Designing a minibinder against a CheW-like domain

The target was a CheW-like domain-containing protein from Paenibacillaceae, and the sequence used may represent just one domain of it. Its binding site combined strands, loops and a short helical stretch, offering hydrophobic side chains alongside charged and polar ones. The binder had 69 residues and faced this site with two helices and the loop between them.

Target sequence: MTAPQQIQQLVTFRIETEEFGLPIADVYEIIFVPAITPISQAPKSIVGVINLRGEVIPVVDLRIQFLKEPVKSKKQRIMITRFQERAIGLLVDEVKEVLRIDENSLEPVPDTLVTAQTAYMRAICKMDHRLIVLLHLEHLIDIMEMNSIIREIDHKEENVL

Starting binder sequence: SEEERKLVEKLAKSLKEFGEKLKSKGYTNELIRRVLKMLLKIIVVDFKAQGLDIEELIKRFNEISKEYQ

The two are predicted to dock like this:
């Protein structure tokens, strides 16, 4: 296969009963969940930070981000993901597998359904009886950063500028 | 408000059209319901963050989802 610029492999993972995927290029490492250091006044979906070989990485609980109840799982993992120099750890219930996919099996979420809170859902993929939601890592990171900026603005007076 | 009603109508139309597109792509009714419900849940979060009323949106979603029972 010589077609350029196609999404060909996903790392899939589970949040409760739903399956999601990220392009394999976005996933740098999958680790057991270490002690997570809480962050005071962080957005609800930010569990805290971890120290990975000297790098401080924020950890997002995707159960909270997807409006699901937090539940501990023995299969929980953190997926270390990066977009450019921006990194987050994704706390998931289980990392499942690497799937090869055909771009034609992806159904993009229509632009008319894209909001600030839905932009991280890139496409829907059907594999036999499986539904896999392809995530857009950059948009997920943007939403986490936007939420932090909004909270900071709420604490500051409107002045300057 | 009138702008609020127009937004709900636009979203409801988009949800209906996406469901129909998924059906044409061979998605089962169960899968379509799951996709549309997931999108609705997140849109509701966005509505609540903006102080918008969600009742009409949920009503329209329930009407759409009946087609995939």
């Amino acid at each position: 296969m010589t077609a350029p610029q196609q999404i060909q492999q996903l790392v899939t993972f589970r949040i409760e009963t739903e399956e999601f995927g990220l392009p394999i290029a976005d996933v740098y490492e999958i680790i057991f969940v270490p002690a997570i250091t809480p962050i005071s006044q962080a957005p609800k979906s930010i569990v805290g930070v971890i120290n990975l070989r000297g790098e401080v990485i924020p950890v997002v609980d995707l159960r909270i981000q997807f409006l699901k109840e937090p539940v501990k799982s023995k299969k929980q993992r953190i997926m270390i993901t990066r977009f450019q120099e921006r990194a987050i750890g994704l706390l998931v219930d289980e990392v499942k597998e690497v799937l090869r996919i055909d771009e034609n099996s992806l159904e993009p979420v229509p632009d008319t359904l894209v909001t600030a809170q839905t932009a991280y859902m890139r496409a829907i993929c059907k594999m036999d009886h499986r539904l896999i939601v392809l995530l857009h890592l950059e948009h997920l990171i943007d939403i986490m950063e936007m939420n932090s900026i909004i909270r900071e603005i709420d604490h500051k007076e409107e002045n300057v500028l | 408000s009138e702008e609020e009603r127009k937004l709900v109508e636009k979203l409801a139309k988009s949800l209906k059209e996406f469901g129909e597109k998924l059906k044409s792509k061979g998605y089962t009714n169960e899968l379509i319901r799951r996709v549309l419900k997931m999108l609705l849940k997140i849109i509701v979060v966005d509505f609540k963050a903006q102080g918008l009323d969600i009742e009409e949106l949920i009503k329209r979603f329930n009407e759409i989802s009946k087609e995939y029972q």

Every structure here, and every reported gain, loss or neutral effect, was a computational estimate rather than a measurement. Each candidate was made from, and compared with, the best design so far, called the parent. Edits always refer to the binder.

The first candidate combined F18→E in helix 1 with D46→E in helix 2, and was predicted to impair binding severely. In the parent, the binder's F18 lay against target E107, P110 and L113, while D46 touched target Q117. The candidate could not be placed reliably on the target. Putting a charge on a largely hydrophobic patch, beside another glutamate, was a plausible cause, although the edits were not tested separately.

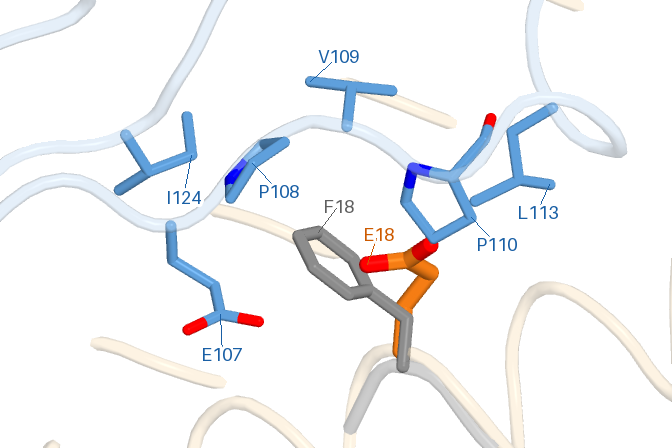
F18→E laid onto the parent's pose near target E107, P110 and L113, with the old side chain gray, the new one orange and target residues blue. Here and below, any dashes link polar atoms that lie close in one sampled model; the text goes by what most predictions agree on, which may be fewer bonds.

S14→G, in helix 1, left predicted binding about the same. The serine had hydrogen-bonded to target T112 and touched L113, whereas glycine only grazed them. Elsewhere, the binder's I42 reached target Y120. The hydrogen bond appeared dispensable, perhaps because water could readily replace it. The parent was kept.

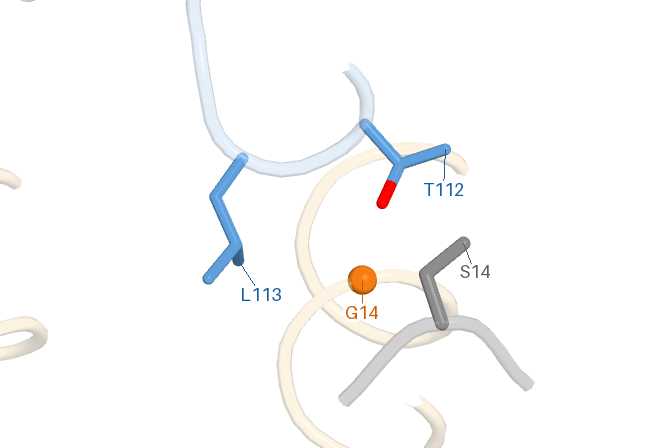
S14→G beside target T112 and L113.

L31→M, in helix 2, was predicted to improve binding greatly. Leucine had touched target K126, and methionine extended that contact to H129 and L131. Its longer, flexible, unbranched side chain probably fitted this surface better. The binder's Y27 also gained contact with target C125 and a hydrogen bond to the backbone of I124, while F18 reached target P108. This candidate became the parent.

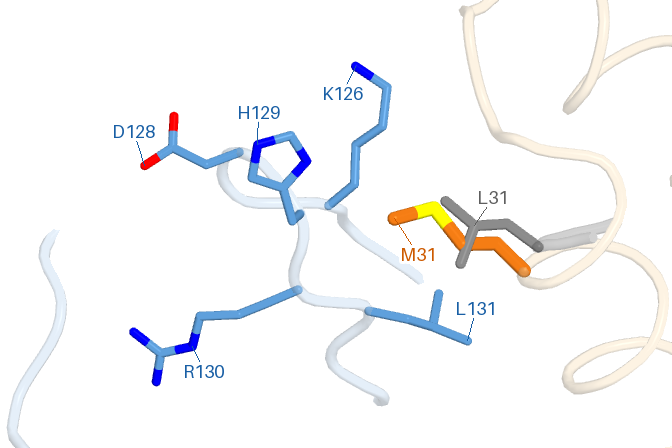
L31→M with target K126, H129 and L131.

Pairing F18→K with M31→S was predicted to impair binding sharply. The phenylalanine had covered target P108, P110, L113 and I124, and the methionine had spanned K126, H129 and L131. With both replaced, no dependable bound arrangement emerged. Losing two hydrophobic anchors probably explained this, but their shares could not be separated.

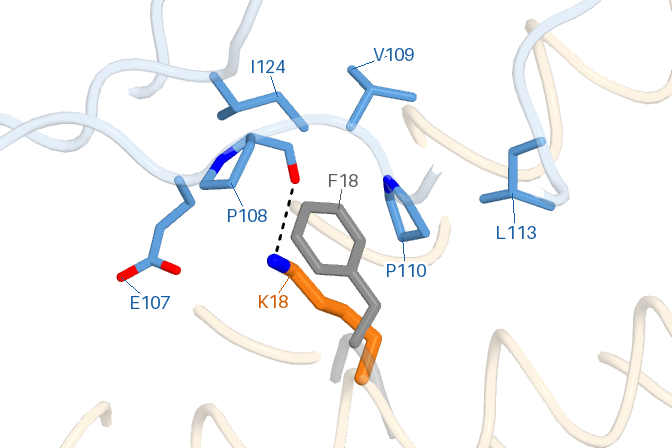
F18→K with target P108, P110, L113 and I124.

K25→Y in helix 1 and K41→E in helix 2 together were predicted to impair binding by a wide margin. Tyrosine still touched target E107 but could not keep the lysine's salt bridge. Position 41, previously just brushing target F66, gained a salt bridge to K68, while the binder's Y27 lost contact with target C125. The new charge pair apparently did not make up for the other changes.

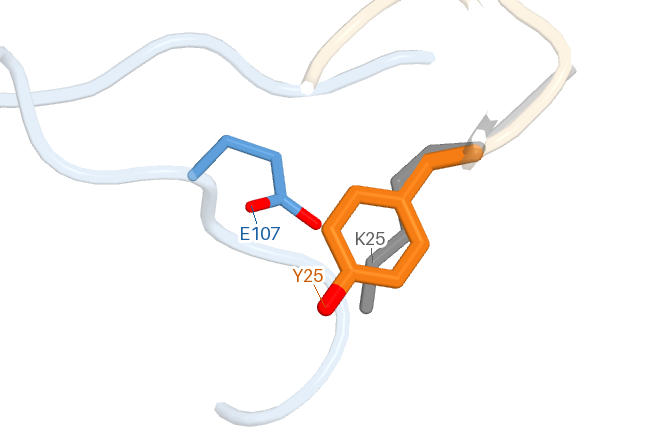
K25→Y beside target E107.

The next candidate carried L39→F and D46→R, both in helix 2, and was predicted to impair binding. Phenylalanine kept the leucine's contact with target M121 and added V109 and L113. Arginine, however, gave up the aspartate's contact with Q117 and scarcely reached T115. The binder's K10 and F18 also lost target T112 and P108, respectively. Either larger side chain might have disturbed the fit.

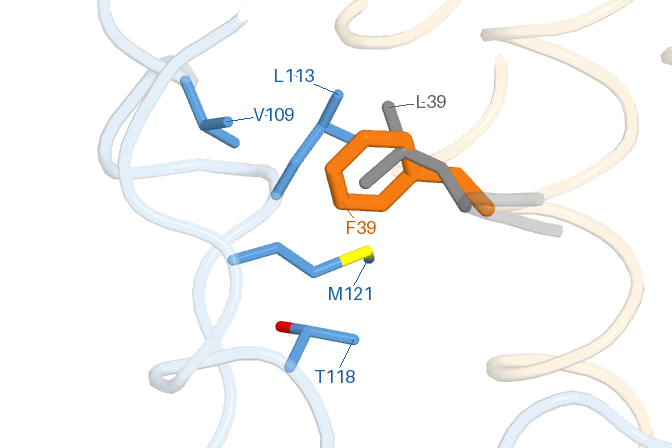
L39→F among target V109, L113, T118 and M121.

S14→G returned alongside V45→K in helix 2, and the pair was predicted to improve binding. Glycine again gave up the hydrogen bond to target T112, and neither valine nor lysine at 45 held a lasting target contact. The binder's F18 gained target V109 and L39 gained T118, while K21 lost a salt bridge to target E107. The earlier neutral result for S14→G pointed toward the lysine or the combination, but the contacts gave no clear explanation. Both edits were carried forward.

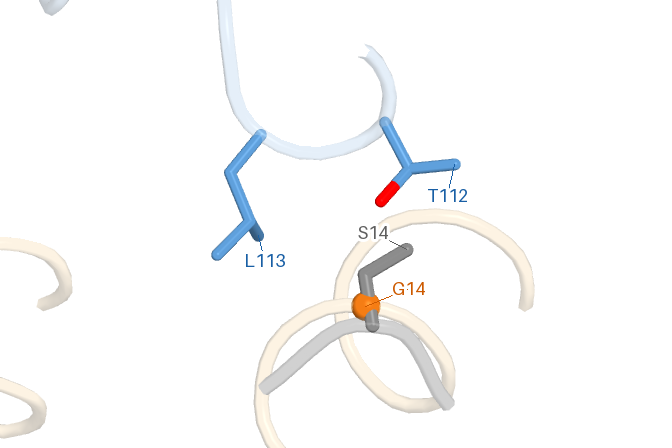
S14→G next to target T112 and L113.

With R34→K and L39→E in helix 2, the prediction was for greatly impaired binding. Lysine kept the arginine's contact with target L131 but lost its salt bridge to target E18, showing that equal charge need not preserve an interaction. Glutamate at 39 traded target T118 for L113 and stayed against M121. Both the broken charge pair and a carboxylate among hydrophobic side chains could have been costly.

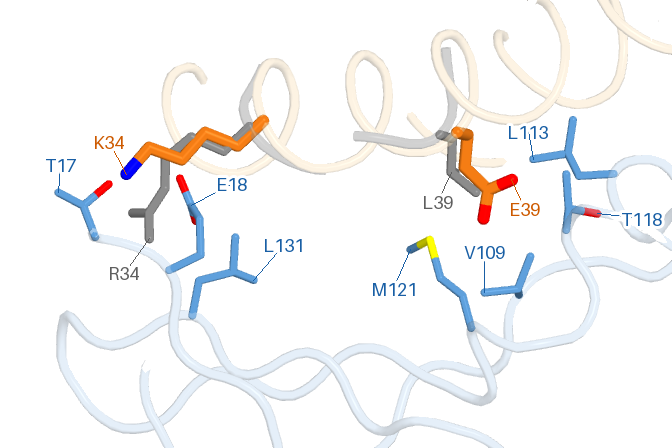
R34→K and L39→E with target E18, L113, T118, M121 and L131.

K21→H, in helix 1, was predicted to leave binding essentially unchanged. The lysine had only skimmed target E107. Histidine formed a hydrogen bond to it, but the binder's K25 lost its salt bridge to the same glutamate, so the two changes may have cancelled. Lysine was retained.

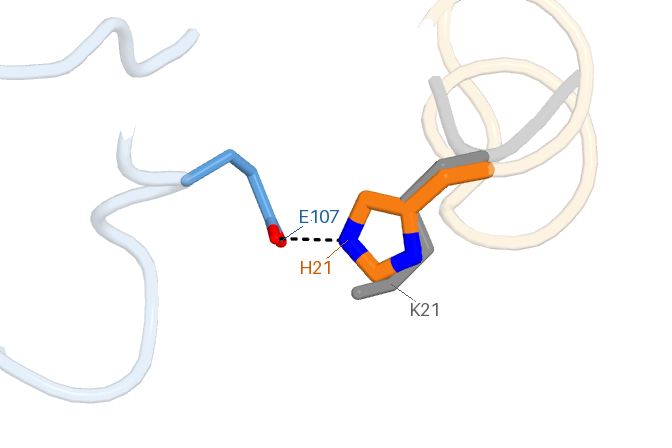
K21→H beside target E107.

D46→Y on its own was predicted to impair binding. Tyrosine touched target Q117 just as aspartate had, and the binder's L39 lost contact with target T118. The ring brought no new partner, which suggested that this polar edge of the site had little use for extra bulk.

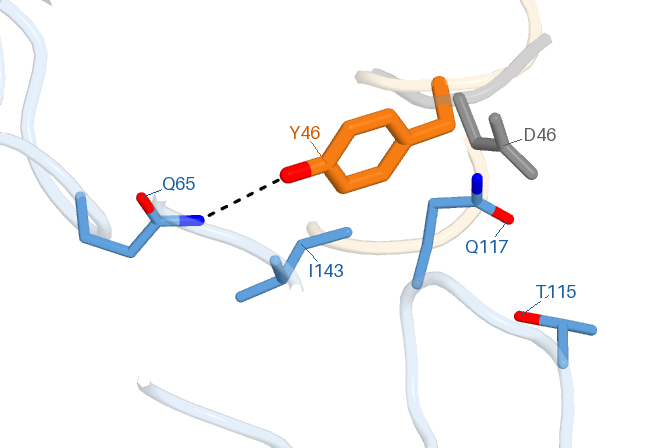
D46→Y near target T115 and Q117.

Two neighboring edits in helix 1, G14→V and L15→I, were predicted to impair binding. Valine pressed against target P110, T112 and L113, much more than glycine had, and isoleucine kept the leucine's contact with L113. The binder's K21 regained its salt bridge to target E107, but L39 lost T118. Both new residues branch close to the backbone, which suits helices poorly and may have outweighed the added contact.

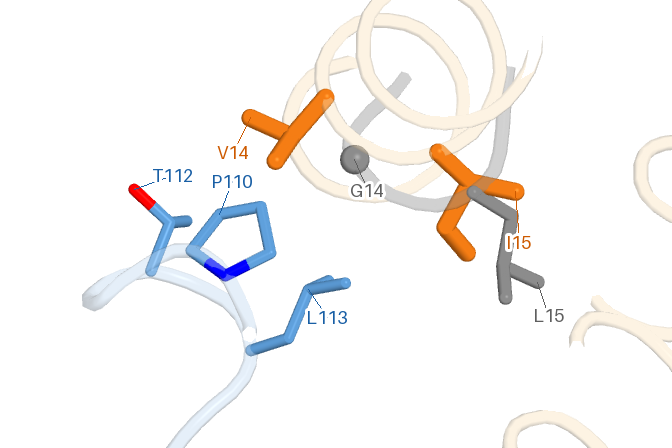
G14→V and L15→I with target P110, T112 and L113.

For M31→Q, the prediction was impaired binding. Glutamine kept the methionine's contact with target L131 but lost K126 and H129, and the binder's Y27 lost target E107 and C125. Glutamine is about as long as methionine, so length alone seemed insufficient. Given the earlier result with leucine, the position appeared to favor reach and hydrophobic character together.

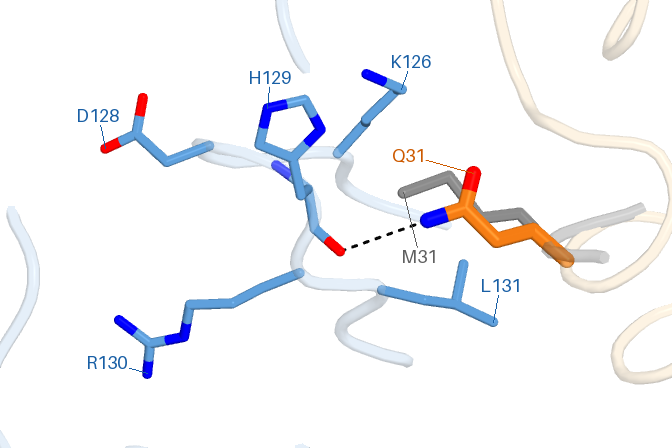
M31→Q with target K126, H129 and L131.

Y27→K, in the loop between the helices, was predicted to impair binding heavily. The tyrosine had nestled among target E107, I124, C125, K126 and L131, hydrogen-bonding to the backbone of I124 and K126. Lysine kept none of this and merely grazed N104. The binder shifted on the target, with F18 losing P108 and V109 and M31 losing H129. This single edit suggested that the tyrosine helped position the whole interface.

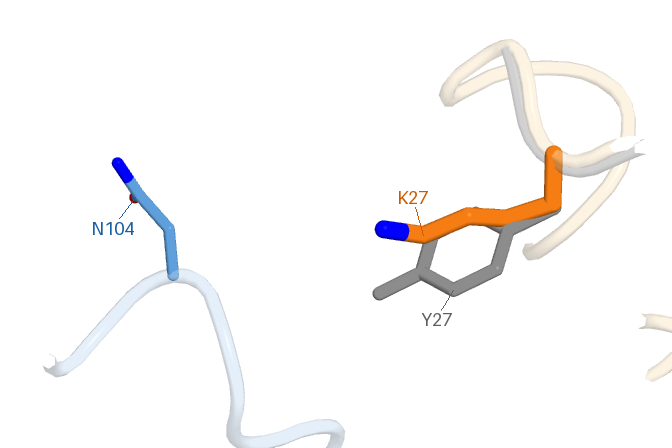
Y27→K near target N104, with the parent laid onto the candidate's pose.

L15→E in helix 1, together with I42→G in helix 2, was predicted to improve binding. Glutamate largely withdrew from the leucine's partner, target L113, and glycine gave up most of the isoleucine's contact with Q117, T118, Y120 and M121. Meanwhile, the binder's K45 reached target Q117, D46 hydrogen-bonded to T115, and K21 formed a salt bridge with E107, though Y27 lost its hydrogen bond to the K126 backbone. Removing bulk may have let helix 2 settle against the target loop, but neither edit could be credited alone. This became the new parent.

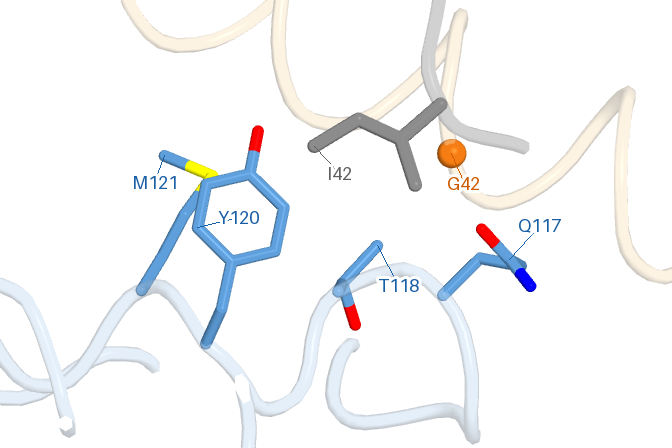
I42→G with target Q117, T118, Y120 and M121.

L22→D and K25→R, both in helix 1, were predicted to impair binding drastically. Both original residues had rested against target E107, the lysine also forming a salt bridge, and the candidate had no trustworthy placement on the target. Aspartate at 22 would have brought a negative charge next to that glutamate, making repulsion a reasonable suspicion.

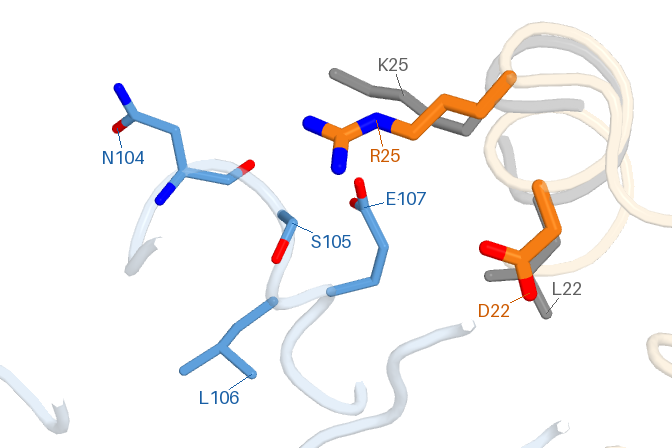
L22→D and K25→R laid onto the parent's pose near target S105 and E107.

Combining G14→A with K25→R made no appreciable difference to predicted binding. Alanine touched target T112 and L113 more fully than glycine, and arginine preserved the salt bridge to E107. Arginine thus seemed acceptable at 25, which pointed to L22→D as the main problem in the previous candidate. The parent stayed unchanged.

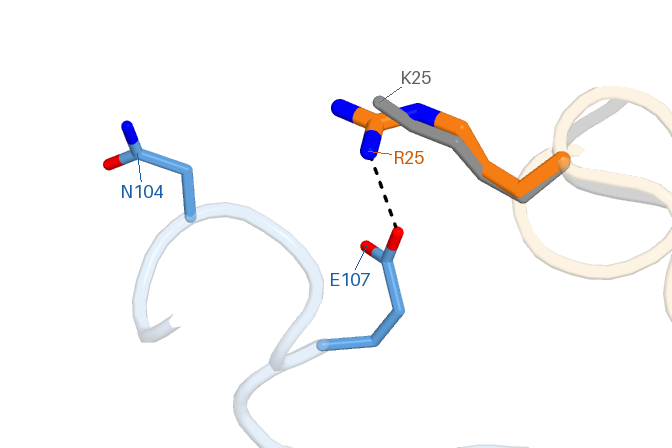
K25→R with target N104 and E107.

A candidate with L22→H and Y27→W was predicted to impair binding substantially. Histidine kept little of the leucine's contact with target E107. Tryptophan retained most of the tyrosine's neighbors but lost C125 and the hydrogen bond to the I124 backbone, and the binder's F18 lost target P108 and L113. A larger ring may have been no substitute for tyrosine's shape and hydroxyl, although the histidine could also have been responsible.

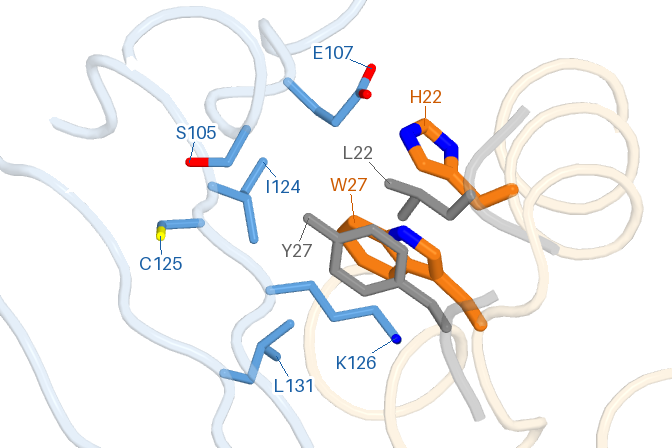
L22→H and Y27→W with target E107, I124, C125, K126 and L131.

G14→V, now paired with V35→M in helix 2, was predicted to impair binding. Valine at 14 again met target P110, T112 and L113, while the binder's F18 lost L113, possibly through crowding. Methionine at 35 kept the original contact with target I124 but lost L131. Both candidates with valine at 14 fell behind their parents, though it was never tested alone.

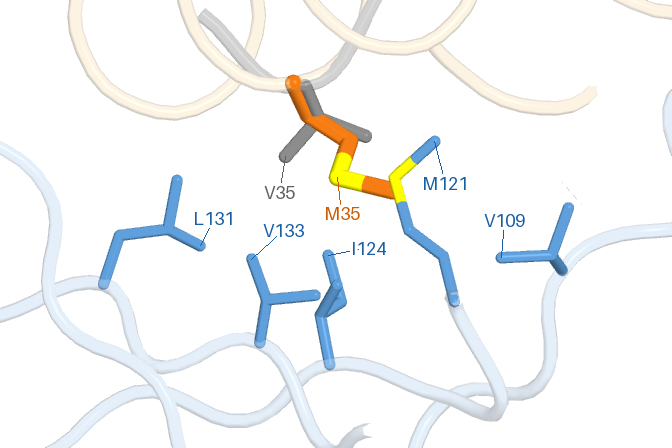
V35→M with target I124 and L131.

The best design overall was the one produced by L15→E and I42→G, which also inherited L31→M, S14→G and V45→K. It was predicted to bind far better than the starting design, and its interface was modelled with confidence.

Final binder sequence: SEEERKLVEKLAKGEKEFGEKLKSKGYTNEMIRRVLKMLLKGIVKDFKAQGLDIEELIKRFNEISKEYQ

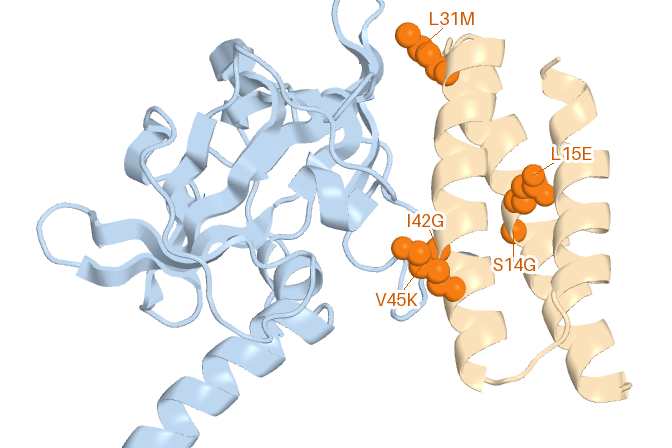
The final complex, with the target pale blue, the binder pale orange and the side chains that differ from the start shown as orange spheres.

The predictions favored a hydrophobic center with well-placed polar partners around it. The clearest evidence, from single edits, supported tyrosine at binder position 27, hydrogen-bonded to the target's I124 backbone, and methionine at 31, spanning target K126, H129 and L131. Paired edits supported keeping F18 over target P108, P110, L113 and I124, along with compact hydrophobic side chains at 22, 35 and 39. The binder's M38 lay against target E18, M121 and V133 but was never varied.

Around that center, the predictions favored lysine or arginine at binder position 25 for target E107, arginine at 34 for target E18, and aspartate at 46 for target T115 and Q117. Position 21 accepted lysine or histidine, and 14 accepted glycine, alanine or serine. E15, G42 and K45 in the binder were supported only in combination with other edits. The changes to avoid were charges at 18, 22, 27 or 39, polar replacements at 31, bulky side chains at 46 and probably valine at 14. Added contacts alone were a poor guide to predicted binding, especially when they came at the expense of existing ones.